Researcher: The target is an addiction module antitoxin from Nostoc: MSEQPFIQVEAAPTFNRNLRTLAKKYRSIRSDIQPVIEQLERGDLPGDRISGISYEIFKLRVRNSNIQKGKSGGYRLIYYLKTAKGIILLTIYTKSEQGDITADELTSIIADYEQHAAREDEDVKNNSSTELL

The starting binder is a nanobody: QVQLVESGGGLVQAGGSLRLSCAASGAISGFIYVTWFRQAPGKEREFVAAVLLSDGSTTYLPSVKGRFTISRDNAKNTVYLQMSSLKPEDTAVYYCGGPRYSEDNPNKARVYWGQGTQVTVSS

Predicted complex (target, then binder):
């Protein structure tokens, strides 16, 4: 039985900042999102595409185990299919903190990620490292 | 349902060449990108090359850059991996795959992959 392709998942700076902030309030957030990360790594692409933007972006709901069953406050996780190298986790938030995310917000998050990634590539070149997936 | 079928593998002497094909049963243009991976016995799966279908840009594993070329033929719904200057280290099962939008629901995507084709490079 052949193995499925393994897809690299990395996090954008905005995702990491929001994760740290949410973790102060919801201590189980990392365990709540871990199954989603594993699903993405296997190539299962949950959620729905966000229309009206030129990027391949998907939005999905993630259960928040720190709130009572049936209460509003689940997480919204946004990810981006950028390149053949993988998937970028763009942002995470709760519905109680933010309504629907806008195309302008997503464009800004992607621009920040791409600027951050370019700096890392320059640092790797300066250190004479071999690039791999 | 879309299927990907790899072909073109085989036994070849070091320094030789092979061309792998990744044929899709649906329009290849529906893929976001198509990637070749390889896996040798006892080793982790390794990225080899990819082509982004929107603009044709390519990415390669450093150790194959200059020896391998990924290309596409949209009319034939096929992606190719031309392999030259083959080395025993290139021996592996080669898989193609990538994310594709659903034909029935363009808001959904799924990763498709083939069953692989064996490449064996003898010294």
């Amino acid at each position: 039985m052949s193995e499925q392709p393994f897809i690299q998942v990395e996090a954008a700076p905005t995702f990491n900042r929001n994760l740290r902030t949410l973790a102060k309030k919801y201590r189980s957030i990392r365990s709540d999102i871990q199954p989603v990360i594993e699903q993405l790594e296997r190539g299962d692409l949950p959620g729905d595409r966000i229309s009206g933007i030129s990027y391949e972006i998907f939005k999905l709901r993630v259960r928040n185990s720190n709130i009572q069953k049936g209460k509003s406050g689940g997480y919204r996780l946004i990810y981006y299919l950028k390149t053949a190298k993988g998937i970028i986790l763009l942002t995470i938030y709760t519905k109680s903190e933010q309504g629907d995310i806008t195309a302008d917000e997503l464009t800004s998050i992607i621009a920040d990620y791409e600027q951050h990634a370019a700096r890392e590539d320059e640092d790797v070149k300066n250190n004479s490292s071999t690039e791999l997936l | 349902q879309v299927q990907l079928v790899e072909s073109g593998g085989g036994l070849v002497q070091a320094g030789g060449s092979l061309r792998l094909s990744c044929a899709a049963s649906g329009a290849i243009s529906g893929f976001i990108y198509v990637t070749w991976f390889r896996q040798a016995p006892g080793k982790e799966r390794e990225f080899v090359a990819a082509v982004l279908l929107s603009d044709g840009s390519t990415t390669y594993l450093p150790s194959v850059k200059g020896r391998f070329t990924i290309s596409r033929d949209n009319a034939k719904n096929t992606v190719y991996l031309q392999m030259s200057s083959l080395k025993p280290e290139d021996t592996a099962v080669y898989y193609c795959g990538g994310p594709r939008y659903s034909e029935d629901n363009p808001n959904k995507a799924r990763v498709y992959w083939g069953q692989g084709t064996q490449v064996t490079v003898s010294s």

How does it sit?

Modeller: These structures and binding outcomes are all computed, with nothing measured at the bench. Numbering is sequential along each chain, not by an antibody scheme.

The binder's CDR3 lies along the target loop from Gly43 to Arg49 and reaches target Phe58 and Leu81. CDR1 meets target Glu56, Thr83 and Ala84, while framework Phe37, Arg45 and Trp113 gather around target Pro5.

Researcher: What happens with Lys108 to Tyr and Arg110 to Gly in the binder?

Modeller: The pair is predicted to weaken binding, so the start remains the working design. Lys108 formed a salt bridge with target Asp48 and hydrogen-bonded to the Gly47 backbone, while Arg110 only grazed target Leu45. The variant has no reliable pose, but losing the charge pair is a plausible cost.

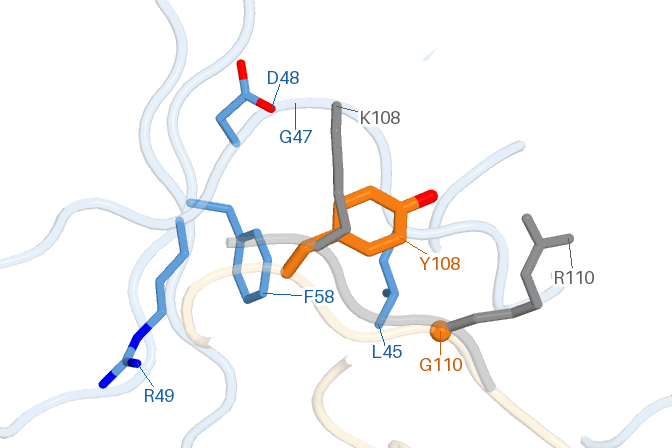
Lys108 to Tyr and Arg110 to Gly on the earlier pose near target Leu45, Gly47 and Asp48, with old side chains gray, new ones orange and target residues blue. Dashes in these pictures mark polar contacts in a single prediction; the text counts only contacts that most of the models share.

Researcher: And Ile32 to Leu with Val111 to Asn?

Modeller: This variant is far more likely to bind, by the model, and becomes the working design. The pose shifts, and CDR1 residue 32 leaves target Glu56 for the hydrophobic Phe58 and Leu81. In CDR3, Val111 touched target Ile7, Gly43 and Leu45, with a backbone bond to Gly43; Asn111 instead hydrogen-bonds to Asp44. Both pairings suit the side chains, so either could contribute.

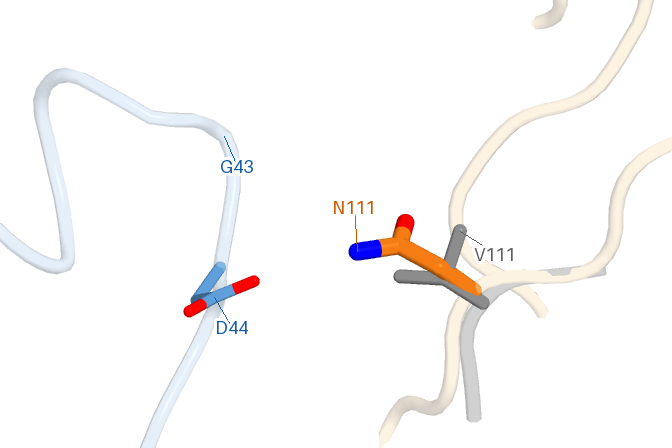
Val111 to Asn near target Gly43 and Asp44, with the old binder laid onto the new pose.

Researcher: What about Leu52 to Phe with Lys108 to Asn?

Modeller: Predicted binding diminishes sharply, and neither is kept. Leu52, in CDR2, skimmed target Lys82, Thr83 and Ala84, while Lys108 paired with target Asp48. No dependable pose emerges, though asparagine cannot supply that charge, and the larger ring may fit poorly.

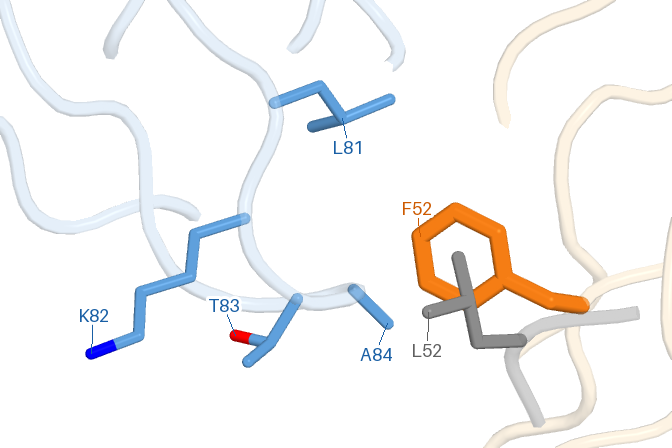
Leu52 to Phe beside target Leu81 through Ala84.

Researcher: Pro99 to Arg and Asn107 to Tyr?

Modeller: They are predicted to weaken binding greatly. In CDR3, Pro99 rested on target Leu45, and Asn107 bonded backbone to backbone with target Arg49. The new contacts are uncertain, but a long, charged arginine seems ill suited to proline's nonpolar spot.

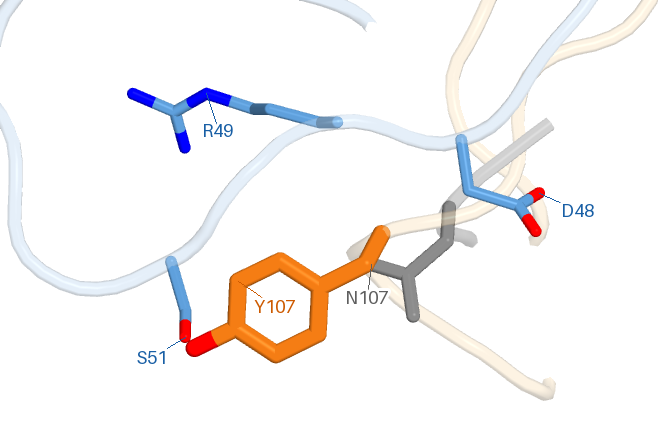
Asn107 to Tyr near target Asp48, Arg49 and Ser51.

Researcher: How does Tyr33 to Lys with Asn107 to Met fare?

Modeller: By the model, it is much less likely to bind, and it cannot be placed reliably. Tyr33, in CDR1, covered target Leu81 and Ala84, a surface that probably prefers a ring to a charge. Methionine could in principle retain the backbone bond to target Arg49.

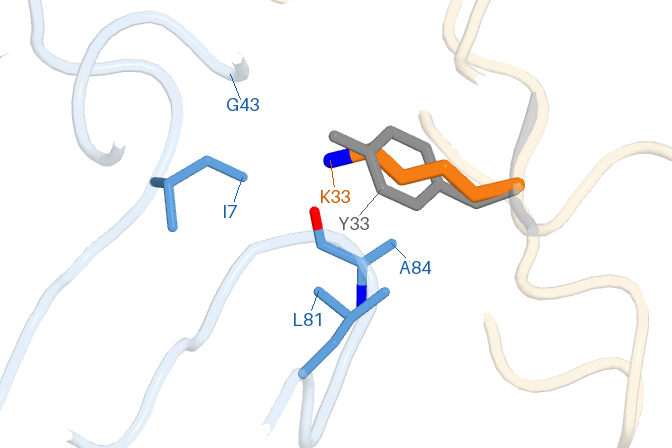
Tyr33 to Lys on the earlier pose, near target Ile7, Leu81 and Ala84.

Researcher: And Tyr33 to Phe with Asn107 to Leu?

Modeller: These are predicted to boost binding, and both carry forward. Lacking the hydroxyl, Phe33 keeps target Leu81 and exchanges Ala84 for Phe6 and Ile7. Leu107 preserves the backbone bond to target Arg49 and also leans against Asp48. Better nonpolar packing may explain the gain, though neither substitution is isolated.

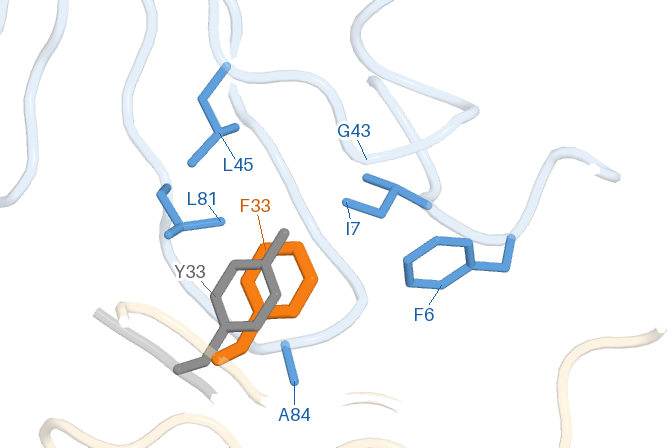
Tyr33 to Phe among target Phe6, Ile7, Leu81 and Ala84.

Researcher: What of Leu32 to Tyr and Phe33 to Ile?

Modeller: Binding is predicted to weaken severely. Leu32 nestled against target Leu45, Glu56, Phe58 and Leu81, and Phe33 against target Phe6, Ile7 and Leu81. Without a trustworthy pose, I can only infer that enlarging one side chain and shrinking its neighbour spoils the fit.

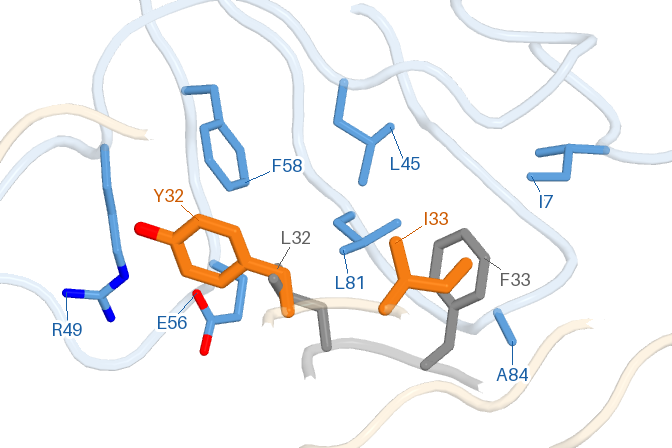
Leu32 to Tyr and Phe33 to Ile near target Ile7, Phe58 and Leu81.

Researcher: Leu32 to Ile with Leu52 to Arg?

Modeller: That is predicted to strengthen binding, giving a new working design. Leu52 lay against target Leu81, Thr83 and Ala84; Arg52 hydrogen-bonds to the backbone of Leu81 and Lys82, plausibly because its long side chain brings donors to the carbonyls. The pose shifts, and Ile32 keeps target Glu56, Phe58 and Leu81 but loses Leu45. The credit cannot be divided.

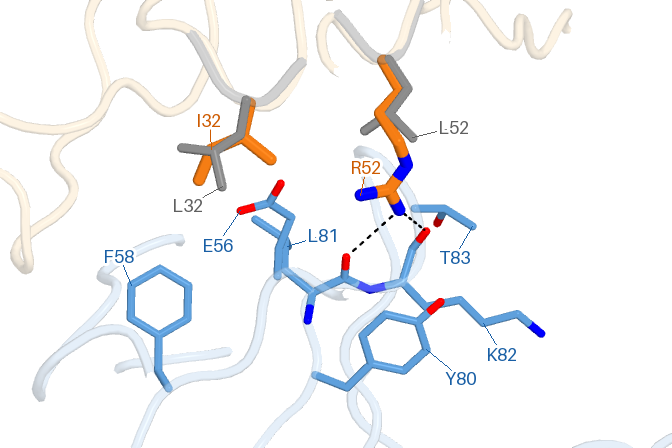
Leu52 to Arg and Leu32 to Ile near target Phe58, Leu81 and Lys82, with the old binder laid onto the new pose.

Researcher: What do Ile32 to Leu and Phe33 to Tyr do here?

Modeller: They make binding far less likely, by the model. Residue 32 loses target Phe58. Tyr33 gains a hydrogen bond to the target Lys82 backbone but leaves Leu81, and binder Arg52 also loses its Leu81 bond. Both residues served in earlier working designs, so their value seems to depend on their surroundings.

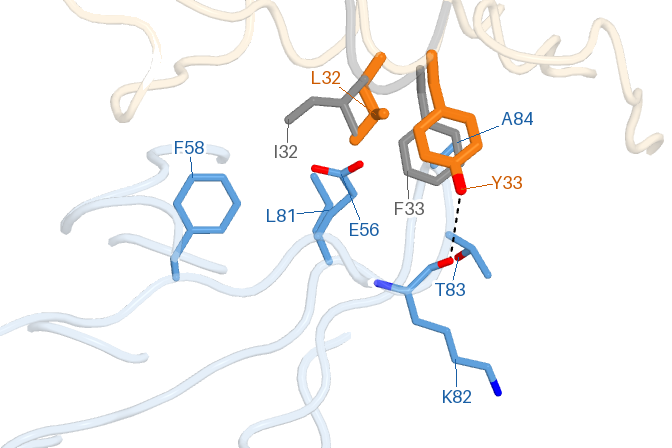
Phe33 to Tyr and Ile32 to Leu beside target Phe58, Leu81 and Lys82.

Researcher: And Arg52 to Leu with Ala109 to Val?

Modeller: This pair is predicted to diminish binding. Leu52 trades arginine's hydrogen bonds for contact with target Leu81, Thr83 and Ala84. In CDR3, Ala109 sat against target Leu45 and Phe58, which the bulkier valine hardly reaches in the shifted pose. Either the lost bonds or the disturbed seating could be responsible.

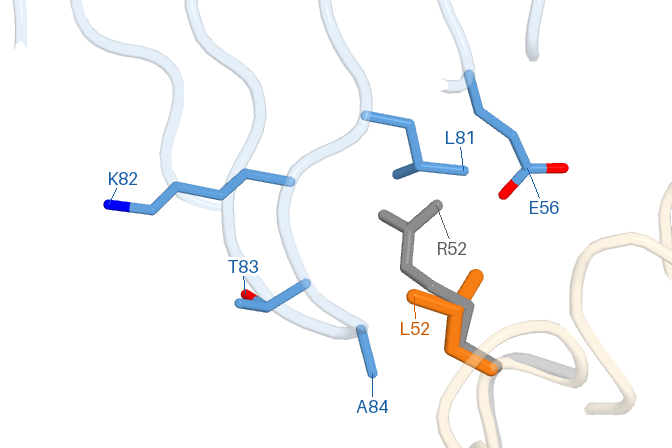
Arg52 to Leu near target Leu81 through Ala84, with the old binder laid onto the new pose.

Researcher: Arg52 to Asp with Pro99 to Met?

Modeller: Modelled binding weakens greatly, with no credible pose. Aspartate cannot donate arginine's hydrogen bonds to the target backbone, and flexible methionine may not reproduce proline's compact fit against target Leu45 and Leu81.

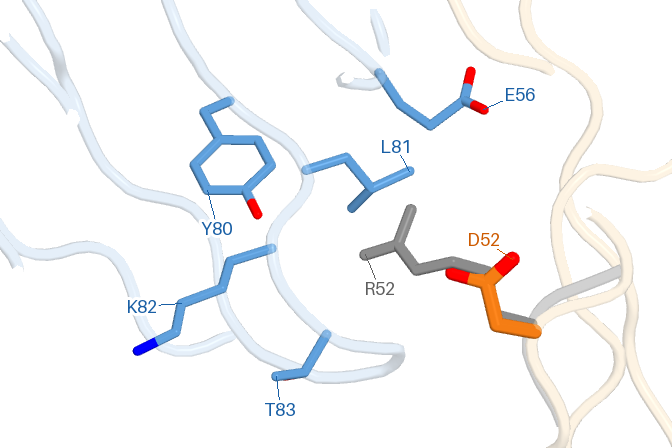
Arg52 to Asp on the earlier pose, near target Glu56, Leu81 and Lys82.

Researcher: What if Arg52 to Asp comes with Ser54 to Thr?

Modeller: The variant is less likely to bind than the working design, by the model. Asp52 loses the backbone bonds and finds no stable partner, and binder Pro99 loses target Leu45. CDR2 residue 54 only brushes target Glu56 either way. The drop is smaller than with Met99, suggesting that methionine added its own cost.

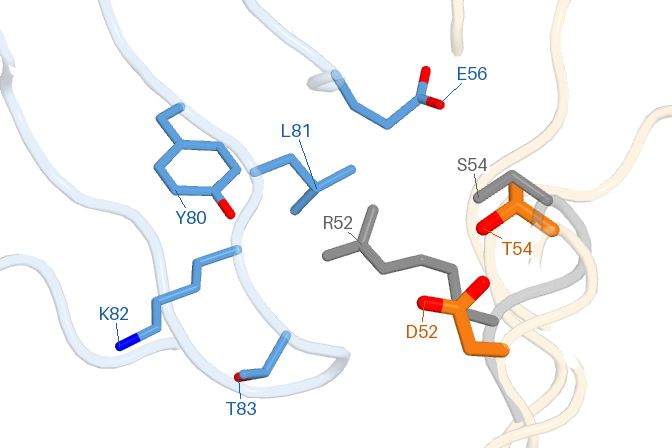
Arg52 to Asp and Ser54 to Thr near target Glu56, Leu81 and Lys82.

Researcher: How about Pro99 to Gly and Asn111 to His?

Modeller: They are predicted to diminish binding steeply. Gly99 gives up target Leu81 and scarcely meets Leu45. His111 keeps the hydrogen bond that Asn111 now makes to the target Gly43 backbone, and adds contact with Gly43 and Leu45. That points toward proline's lost packing and rigidity, without clearing histidine.

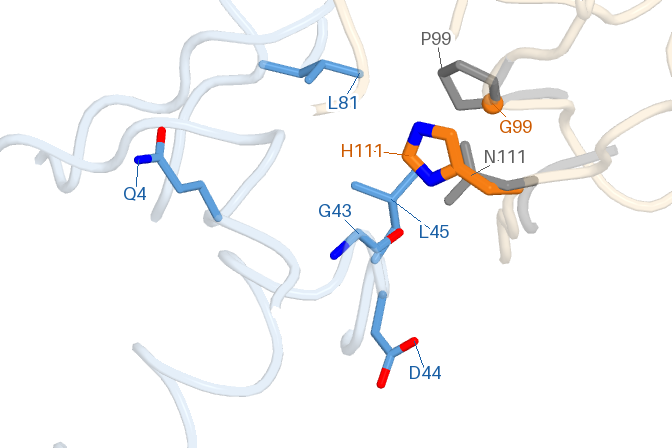
Asn111 to His and Pro99 to Gly near target Gly43, Leu45 and Leu81.

Researcher: Ile32 to Leu with Phe33 to Leu?

Modeller: The model makes this much less likely to bind, and leaves its placement unresolved. Ile32 touched target Glu56, Phe58 and Leu81, while Phe33 spanned target Leu81, Thr83 and Ala84. Both replacements are hydrophobic, so shape probably matters too.

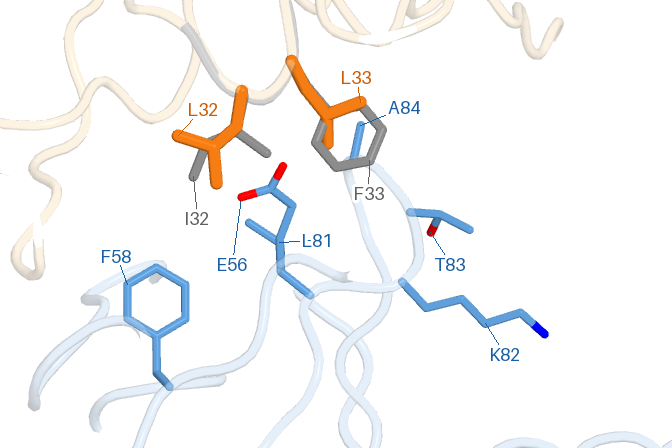
Phe33 to Leu and Ile32 to Leu on the earlier pose, near target Phe58, Leu81 and Ala84.

Researcher: And Ile32 to Thr with Phe33 to Ile?

Modeller: A large weakening of binding is predicted, again without a settled pose. Threonine would bring a hydroxyl toward target Phe58 and Leu81, and isoleucine lacks the flat ring that covered target Thr83 and Ala84. Either might hurt.

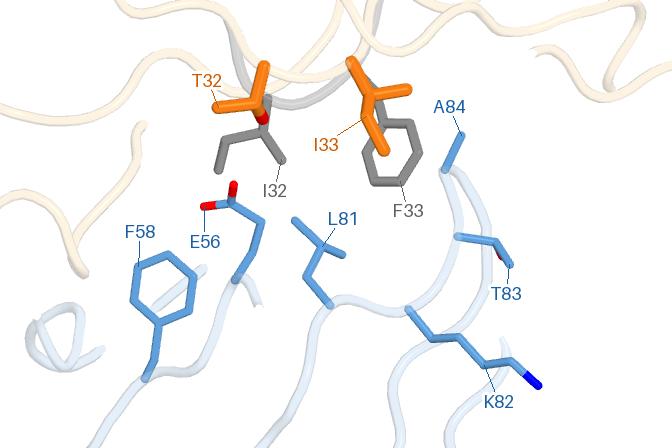
Phe33 to Ile and Ile32 to Thr on the earlier pose, near target Phe58, Leu81 and Thr83.

Researcher: What about Phe33 to Val with Arg52 to Phe?

Modeller: Together they are predicted to diminish binding greatly. The new contacts are unclear, but valine offers less surface than the ring, and phenylalanine cannot make arginine's hydrogen bonds, so both holds around target Leu81 are probably compromised.

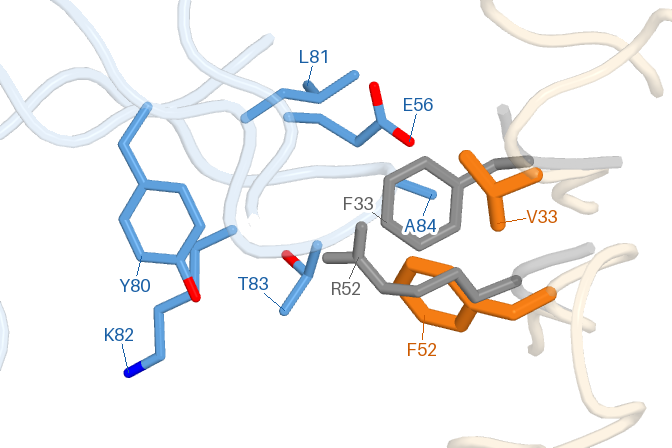
Arg52 to Phe and Phe33 to Val beside target Leu81 through Ala84.

Researcher: Which design comes out best overall?

Modeller: The one carrying Tyr33 to Phe, Leu52 to Arg, Asn107 to Leu and Val111 to Asn, with Ile32 restored. By the model, it is far more likely to bind than the start, and its interface is confidently predicted.

Its sequence is: QVQLVESGGGLVQAGGSLRLSCAASGAISGFIFVTWFRQAPGKEREFVAAVRLSDGSTTYLPSVKGRFTISRDNAKNTVYLQMSSLKPEDTAVYYCGGPRYSEDNPLKARNYWGQGTQVTVSS

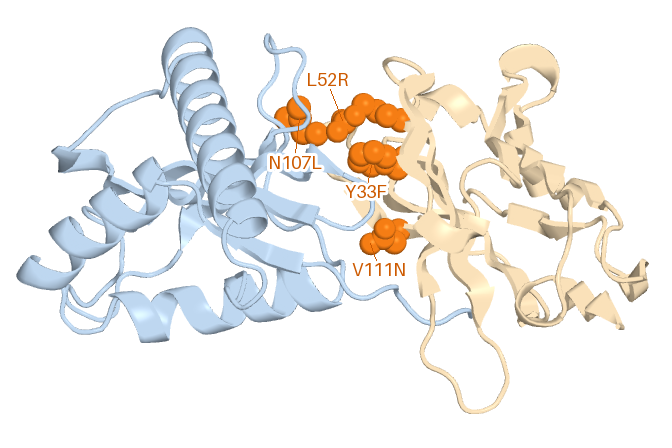
The final complex, with the target pale blue, the binder pale orange and side chains that differ from the start as orange spheres.

Researcher: What does this target want from a binder?

Modeller: The predictions favor closely fitted nonpolar side chains over target Leu45, Phe58 and Leu81: binder Ile32, the Phe33 ring, rigid Pro99 and small Ala109. Around these, they favor hydrogen-bond donors, with binder Arg52 reaching the backbone of target Leu81 and Lys82, and binder Asn111 that of target Gly43. Binder Lys108 supplies a positive charge for target Asp48, binder Tyr101 and the Leu107 backbone hold target Arg49, and the framework covers target Gln4 and Pro5.

They disfavor variants that lose the ring at 33, replace Pro99, remove the charge at 108, or put aspartate or phenylalanine at 52. Since the substitutions came in pairs, each single-position preference remains an inference.